Researcher: A loop tyrosine stands out at this site, alongside a helix and a strand. The target is a YbgC/FadM family acyl-CoA thioesterase from Sphingomonadales: MTDPVPNDPDRPYAGRIVDNEHRFAVRVYYEDTDAGGVVYHARYLAFFERARSDMLALVGADHIATLATEGSAYVVSEAELKYRRPARLGEALLVVSTVERIRGAGVVVHQRVMRDDDVVVEGRVTVVFVGPDGRPRRQPEAWITAFKALSGGAEARR

The starting design is a 90-residue minibinder: MSAEEILRRFGAEPFELVEVEEDVDEAGLEALAEFLAHLPPRRAEAVVAPGQRIKAELPGNTIFLYAEGDDLVAEVRNATGRARRRYRRR

Backbone model:
């Protein structure tokens, strides 16, 4: 596996790929939490989304340029989340993502929010590449190839 | 804002609440309202498309958010029962 690239403190944080897992750290801030300092359940969807966007950038899948030039983008078609433990204000979390299944227009991404060795939330998110008309489109072949490198890996616990 | 008010106003523009089924304890309604109130905006829009769905298994409650035709349906289930809200586009 390639060595991780150190983050520049004056640039937005970027995650890293270790073996076939994408890893993206998140700090819990006040905006993520209720009055008792517990992360709102729906906020984990945002943590997952940021991780997936970072993963696309790291593998060279320039989805932002594709949206601007072609109007094509990934949309979430399904998300199944299982909440195992709460997370609290100030905690450091790690979003671990792998590609579970690749189809012509879609990808199933397995994602976990980890606190140390504990799973906080586990999810399976199905995303579909769609054109400006909202209809599914085949993902660029280079992107499918890149996702295969993330799909042969261990389950979140392996 | 109360759970009832949050649930009544969810998805306002372009949605309006058109049906209510409510056979769940207050904790269930609060869980559903809290979930909907803190959805990232893009997540809510993504769920509205036909065939899209979210299932969130929380401690003690399971939340479903899905489309039926042009409607968005939000549902919570727990040991005491279930509640559903149907929001129609426009």
């Amino acid at each position: 596996m390639t060595d991780p690239v150190p983050n520049d403190p004056d640039r937005p944080y970027a995650g890293r790929i270790v073996d076939n897992e994408h890893r993206f750290a998140v700090r819990v801030y006040y905006e993520d939490t209720d009055a008792g300092g517990v992360v709102y359940h729906a906020r984990y969807l945002a943590f997952f989304e940021r991780a997936r966007s970072d993963m696309l950038a790291l593998v060279g899948a320039d989805h932002i340029a594709t949206l601007a030039t072609e109007g094509s983008a990934y949309v979430v078609s399904e998300a199944e989340l299982k909440y195992r433990r709460p997370a609290r204000l100030g905690e450091a979390l790690l979003v671990v993502s792998t590609v579970e299944r690749i189809r012509g227009a879609g990808v199933v991404v397995h994602q976990r929010v980890m606190r140390d060795d504990d799973v906080v939330v586990e999810g399976r998110v199905t995303v579909v590449f769609v054109g400006p008309d909202g209809r599914p489109r085949r993902q660029p072949e280079a992107w499918i190839t890149a996702f295969k490198a993330l799909s042969g890996g261990a389950e979140a616990r392996r | 804002m109360s759970a009832e008010e949050i649930l009544r106003r969810f998805g306002a523009e372009p949605f309006e609440l058109v049906e209510v089924e409510e056979d769940v304890d207050e904790a269930g309604l609060e869980a559903l309202a809290e979930f909907l109130a803190h959805l990232p905006p893009r997540r809510a829009e993504a769920v509205v498309a036909p065939g899209q769905r979210i299932k969130a298994e929380l401690p003690g409650n399971t939340i479903f958010l899905y489309a039926e035709g042009d409607d968005l349906v939000a549902e919570v289930r727990n040991a005491t029962g279930r509640a559903r809200r149907r929001y129609r586009r426009r």

Modeller: All structures and outcomes here are computed predictions, untested by experiment. The binder's second strand pairs with the target's strand from Ser77 to Tyr83. Its second helix meets target Tyr40, His41 and Ala42, and its third reaches target Glu49. Each step is compared with the parent sequence, the best binder so far.

Researcher: In the binder's second helix, Phe35 rests against target His41 and Ala42. What does F35V do?

Modeller: Predicted affinity is much lower, and no reliable binding pose emerges. Valine is probably too short to fill the ring's space.

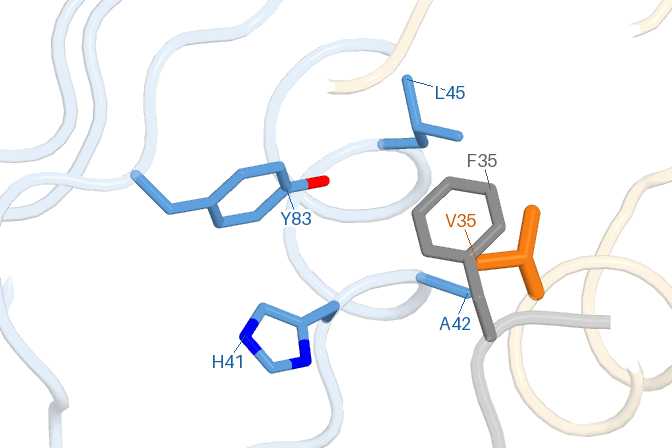
F35V is shown with target His41, Ala42, Leu45 and Tyr83, the old side chain gray, the new one orange and the target's residues blue. These views use one predicted model apiece and draw its polar contacts as dashes; the description keeps to bonds found in a majority of the models.

Researcher: What about F35W with K55F? Binder Lys55 pairs its backbone with target Ala79 and Leu81 and lies against Glu80.

Modeller: The pair is predicted to be severely damaging, leaving the binder's placement uncertain. Tryptophan may be too bulky, and phenylalanine removes a positive charge beside an acid, but their effects cannot be separated.

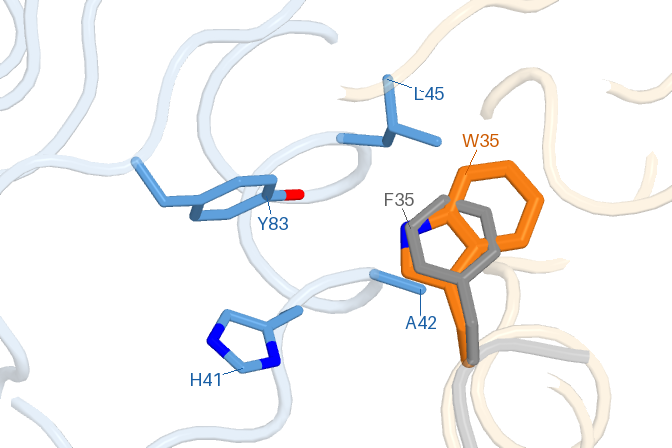
F35W appears with target His41, Ala42, Leu45 and Tyr83.

Researcher: And K55L with L58A? Leu58, on the same binder strand, touches target His41 and Tyr83.

Modeller: This greatly underperforms in silico, with no dependable pose. Alanine would cover less of those rings, and losing the lysine may add to the cost.

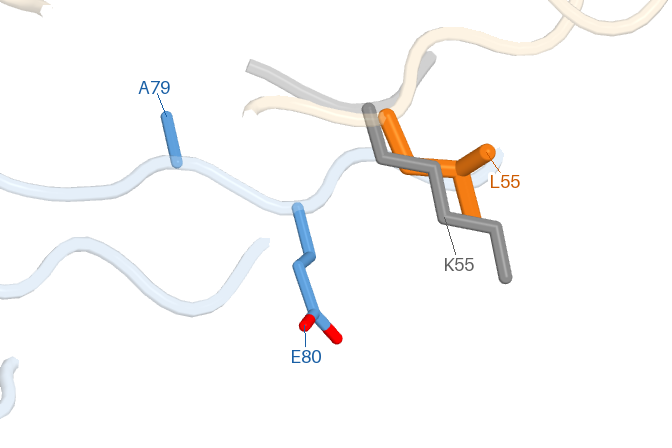
K55L is overlaid on the earlier design's pose, beside target Ala79 and Glu80.

Researcher: Binder His38, in the second helix, leans on target Tyr40. How does H38R fare?

Modeller: Predicted affinity is lower. Arginine keeps that contact and adds a hydrogen bond to the tyrosine, so the contacts do not explain the loss.

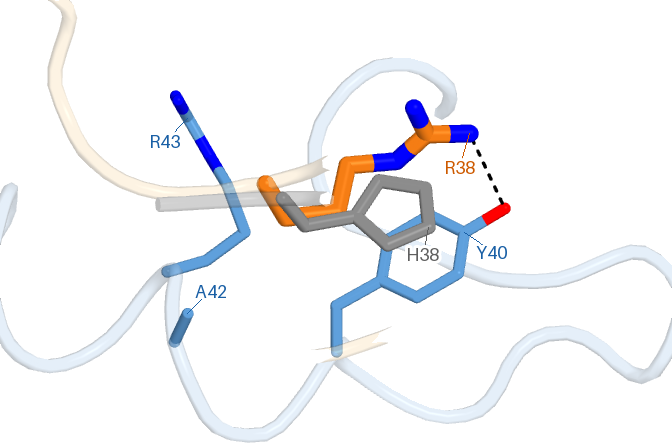
H38R is drawn with target Tyr40, Ala42 and Arg43.

Researcher: This step combines E22D, E34S and R43Y. Binder Glu22, in the first strand, has no lasting contact, while Glu34 touches target Tyr40. Binder Arg43, in the third helix, forms a salt bridge with target Glu49 but sits near target Arg52.

Modeller: The combination outperforms the parent sequence in silico and takes its place. Binder Tyr43 lies against target Leu45 and Val76 and hydrogen-bonds to Arg52. Binder Ser34 only grazes target Tyr40, and position 22 stays uninvolved. Relief of charge repulsion may help, though no replacement is isolated.

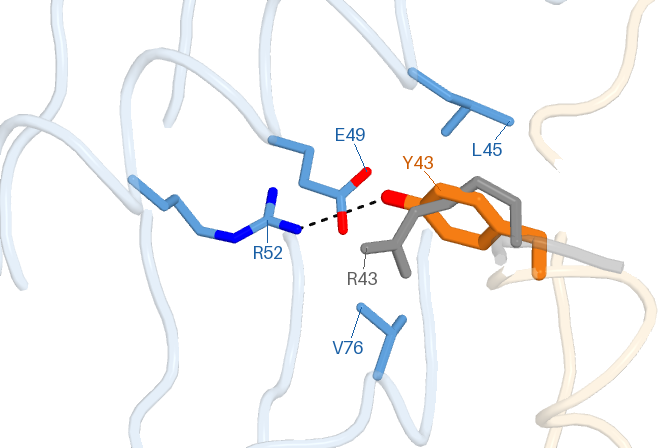
R43Y is shown among target Leu45, Glu49, Arg52 and Val76.

Researcher: Ala56, on the binder's pairing strand, now just brushes target Leu81 and Tyr83. What follows from A56I?

Modeller: It is predicted to be deleterious. Isoleucine contacts both more fully, but its bulk may strain the fit between the strands.

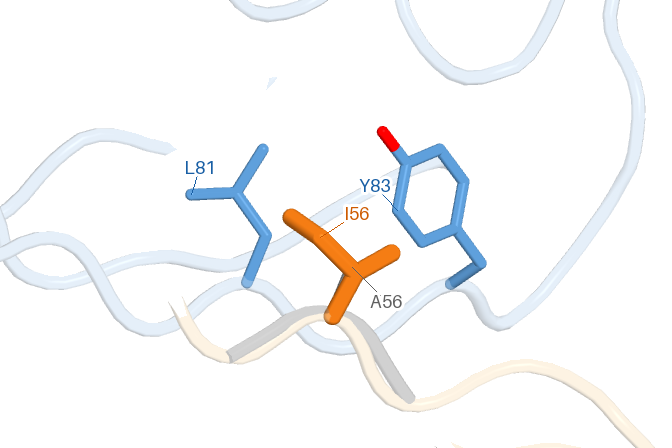
A56I appears beside target Leu81 and Tyr83.

Researcher: What about Y43E with L58K, replacing the new tyrosine and the leucine against target His41 and Tyr83?

Modeller: Predicted affinity is far lower. Binder Glu43 retains only target Leu45, and may be repelled by Glu49. Binder Lys58 keeps both neighbours and hydrogen-bonds to target His41, but partly burying its charge could be costly.

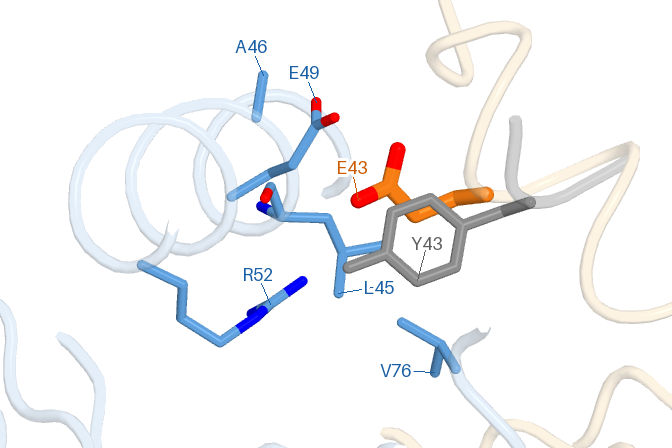
Y43E is drawn with target Leu45, Ala46, Glu49, Arg52 and Val76.

Researcher: And H38W with A46L? The histidine meets target Tyr40, while the alanine, in the third helix, scarcely reaches target Val76.

Modeller: They underperform in silico. Tryptophan touches target Arg43 as well as Tyr40, and leucine gains nothing. These contacts offer no clear cause.

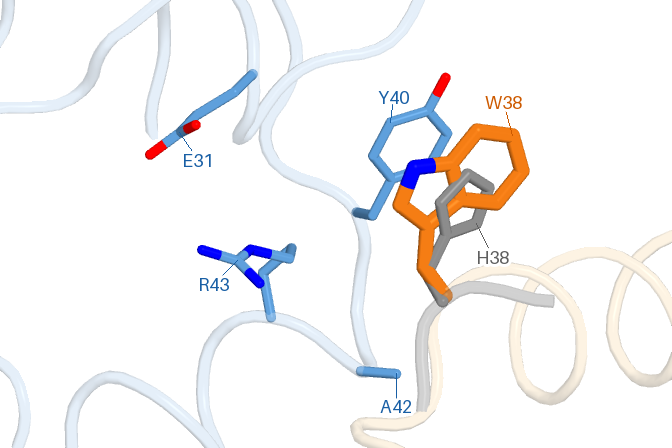
H38W is shown with target Glu31, Tyr40, Ala42 and Arg43.

Researcher: Consider F35D, Q52I and E57F. Besides the ring against target His41 and Ala42, these replace a loop glutamine touching target Ser77, and a strand glutamate that pairs with target Leu81 and Tyr83 and contacts Lys82.

Modeller: Together they are predicted to be highly damaging, and the binder cannot be placed reliably. Aspartate in the ring's place is a plausible cause, as is losing the acid beside target Lys82.

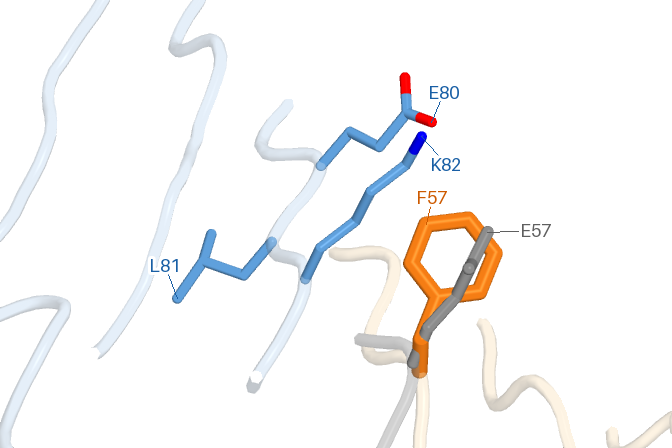
E57F appears with target Glu80, Leu81 and Lys82.

Researcher: How about H38F, I54L and E57I? Binder His38 and Glu57 sit as before, and Ile54, on the pairing strand, touches target Ala79.

Modeller: Predicted affinity is lower. The contacts persist, including the backbone hydrogen bonds, and leucine also reaches target Leu45. Lost charge complementarity with target Lys82 might contribute, but the cause is unclear.

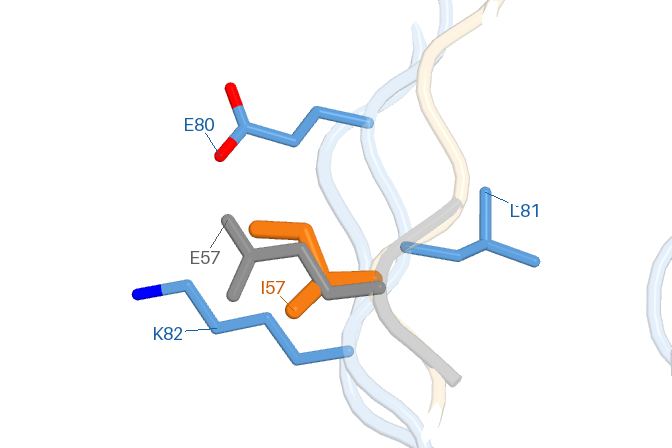
E57I is drawn beside target Glu80, Leu81 and Lys82.

Researcher: Binder Pro50, at the end of the third helix, makes no consistent target contact. What does P50H do?

Modeller: It is predicted to be beneficial and joins the parent sequence. Histidine settles against target Val75, which plausibly extends the interface. Binder Tyr43 now hydrogen-bonds to target Glu49 and the Leu45 backbone instead of Arg52, while binder Pro40 leaves target Leu45 and Ala46.

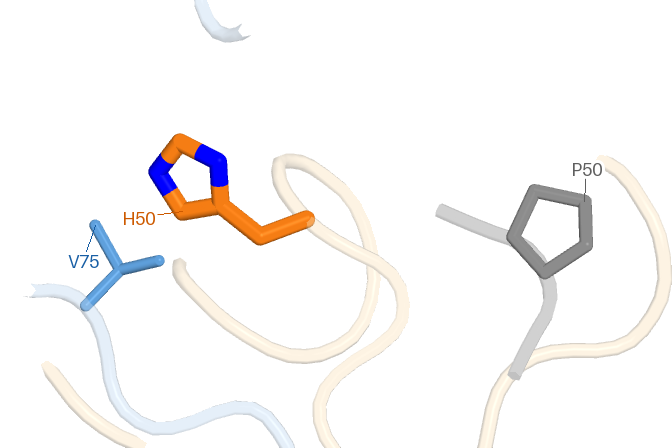
P50H is shown by target Val75, with the old binder overlaid on the new pose.

Researcher: What of F35L, Y43D and L58Y, changing that tyrosine and both residues against target His41?

Modeller: They underperform badly in silico. Binder Leu35 hardly reaches target His41, and the aspartate holds no stable contact. These losses probably outweigh a hydrogen bond from binder Tyr58 to target His41 and renewed packing of binder Ile54 against target Ala79.

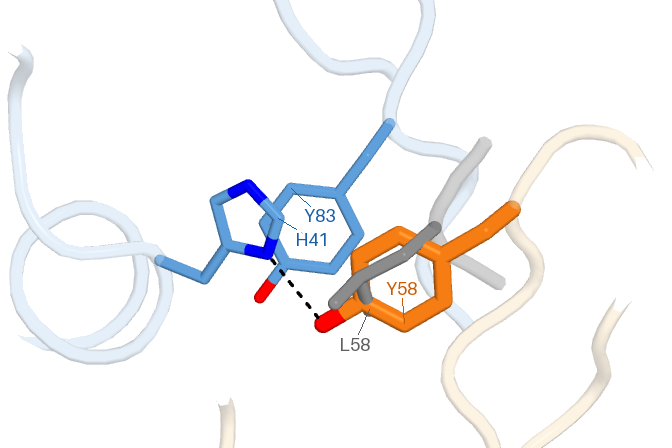
L58Y appears with target His41 and Tyr83.

Researcher: And H38N with K55E? The histidine now hydrogen-bonds to target Tyr40, and the lysine still lies along target Glu80.

Modeller: This step is predicted to be deleterious. Asparagine keeps the contact without the hydrogen bond. Glutamate preserves backbone pairing but probably repels target Glu80. Elsewhere, binder Arg53 loses its salt bridge to target Glu78, though binder Gln52 gains a hydrogen bond to the target's Val76 backbone.

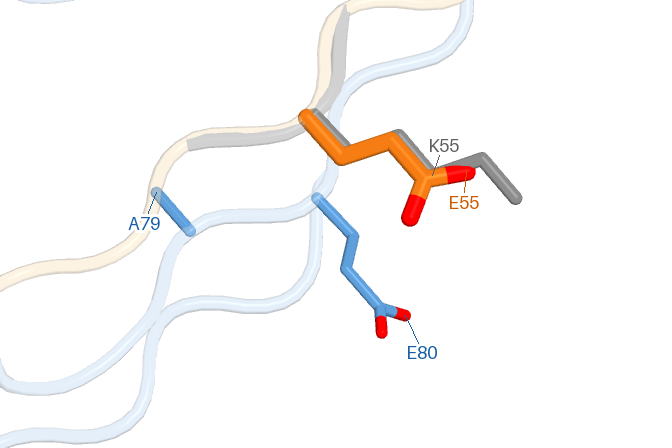
K55E is drawn with target Ala79 and Glu80.

Researcher: What happens with F35D and H50Q, at the contacts with target His41, Ala42 and Val75?

Modeller: Predicted affinity is much lower. Glutamine still meets target Val75, but aspartate only skims His41 and Ala42, and binder Arg42 loses its salt bridge to target Glu49. Losing the phenyl ring is the likelier cause, given F35V.

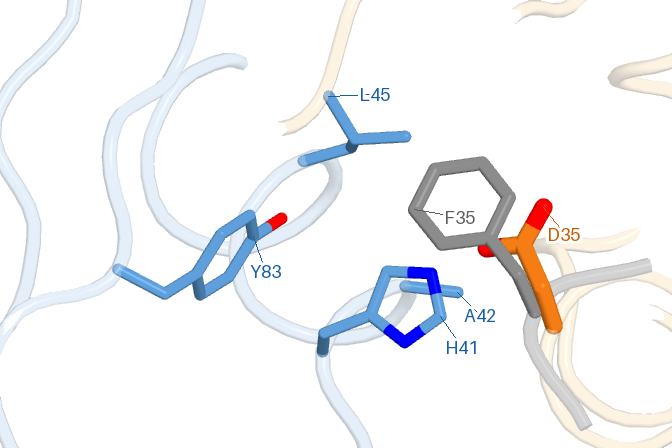
F35D is shown with target His41, Ala42, Leu45 and Tyr83.

Researcher: What about L58Y alone, where leucine meets target His41 and Tyr83?

Modeller: It underperforms in silico. Tyrosine touches the same residues, so its shape or polar tip may simply fit less well.

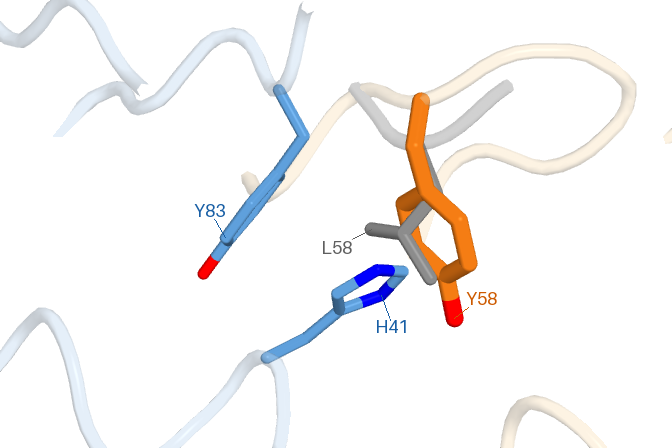
L58Y is seen beside target His41 and Tyr83.

Researcher: Y43R restores arginine where tyrosine bonds to target Leu45 and Glu49. How does it compare?

Modeller: It is predicted to be roughly neutral, and the parent sequence keeps tyrosine. Arginine forms a salt bridge with target Glu49, again near Arg52, while binder Arg42 loses its own. Binder Pro40 and Gln52 regain contacts. The changes may cancel, which cautions against crediting the earlier gain to tyrosine alone.

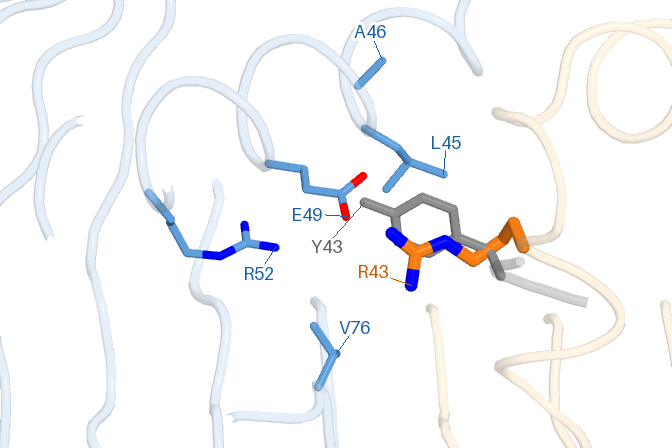
Y43R appears among target Leu45, Ala46, Glu49, Arg52 and Val76.

Researcher: P14H and G51K both fall in binder loops. The proline has no persistent contact, and the glycine grazes target Ser77. What is the result?

Modeller: Predicted affinity is higher, and both enter the parent sequence. Neither adds a contact. Binder Gln52 hydrogen-bonds to the target's Val76 backbone, while binder Arg53 loses its bridge to target Glu78. A loop adjustment might help, but the contacts leave the gain largely unexplained.

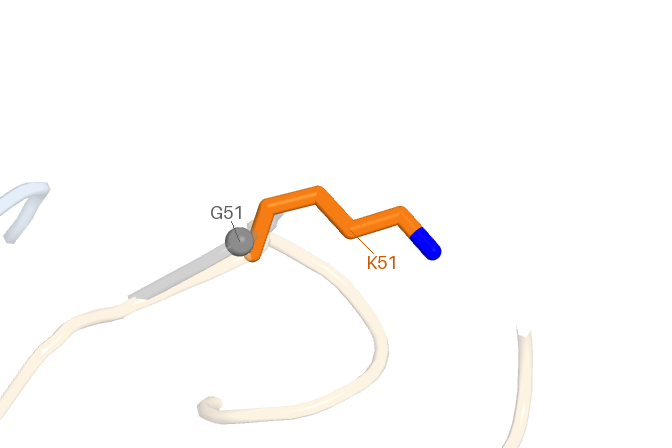
G51K is shown with no target residue close enough to draw.

Researcher: And R53Y with I54K? On the binder's strand, the arginine pairs its backbone with target Ser77 and Ala79, and the isoleucine lightly touches Ala79.

Modeller: The pair is predicted to be strongly deleterious, with no trustworthy pose. A charge in place of hydrophobic isoleucine may unsettle the strand, though either replacement could be responsible.

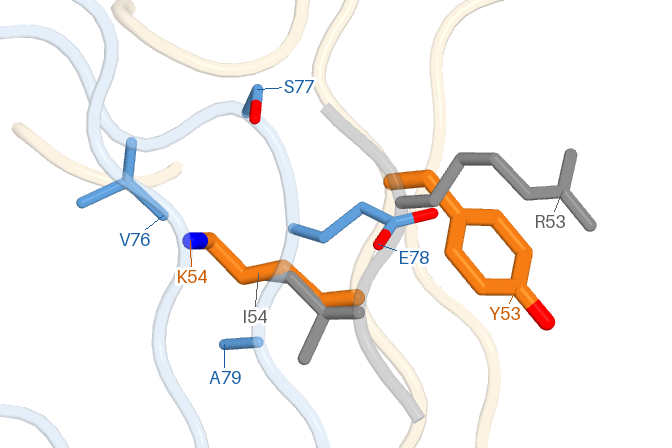
R53Y and I54K are drawn with target Val76, Ser77, Glu78 and Ala79.

Researcher: Which design is best overall?

Modeller: The one carrying P14H, E22D, E34S, R43Y, P50H and G51K. It far outperforms the start in silico, with a confidently predicted interface: MSAEEILRRFGAEHFELVEVEDDVDEAGLEALASFLAHLPPRYAEAVVAHKQRIKAELPGNTIFLYAEGDDLVAEVRNATGRARRRYRRR

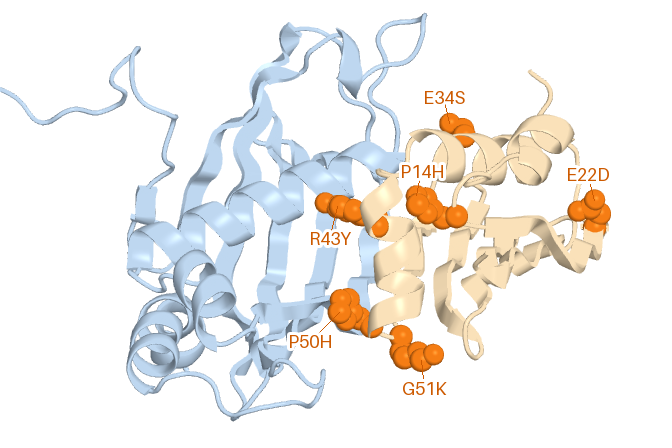
The final complex has the target in pale blue, the binder in pale orange and side chains that differ from the start as orange spheres.

Researcher: What does this target want from a binder?

Modeller: The predictions favor a strand whose residues 53, 55 and 57 pair through their backbones with target Ser77 to Tyr83. Along it, they favor small Ala56, and Leu58 against target His41 and Tyr83. Binder Lys55 and Glu57 complement target Glu80 and Lys82, though the evidence for those charges, and for hydrophobic Ile54 in the binder, comes only from combined replacements.

From the binder's helices, they favor Phe35 against target His41 and Ala42, His38 against target Tyr40, and His50 against target Val75. Binder Arg42 bridges to target Glu49, and binder position 43 accepts tyrosine or arginine.

They argue against shrinking binder Phe35, adding bulk at binder positions 56 or 58, and probably placing acids near target Glu49 or Glu80. Extra contacts alone are a poor guide, since several replacements add them while predicted affinity falls.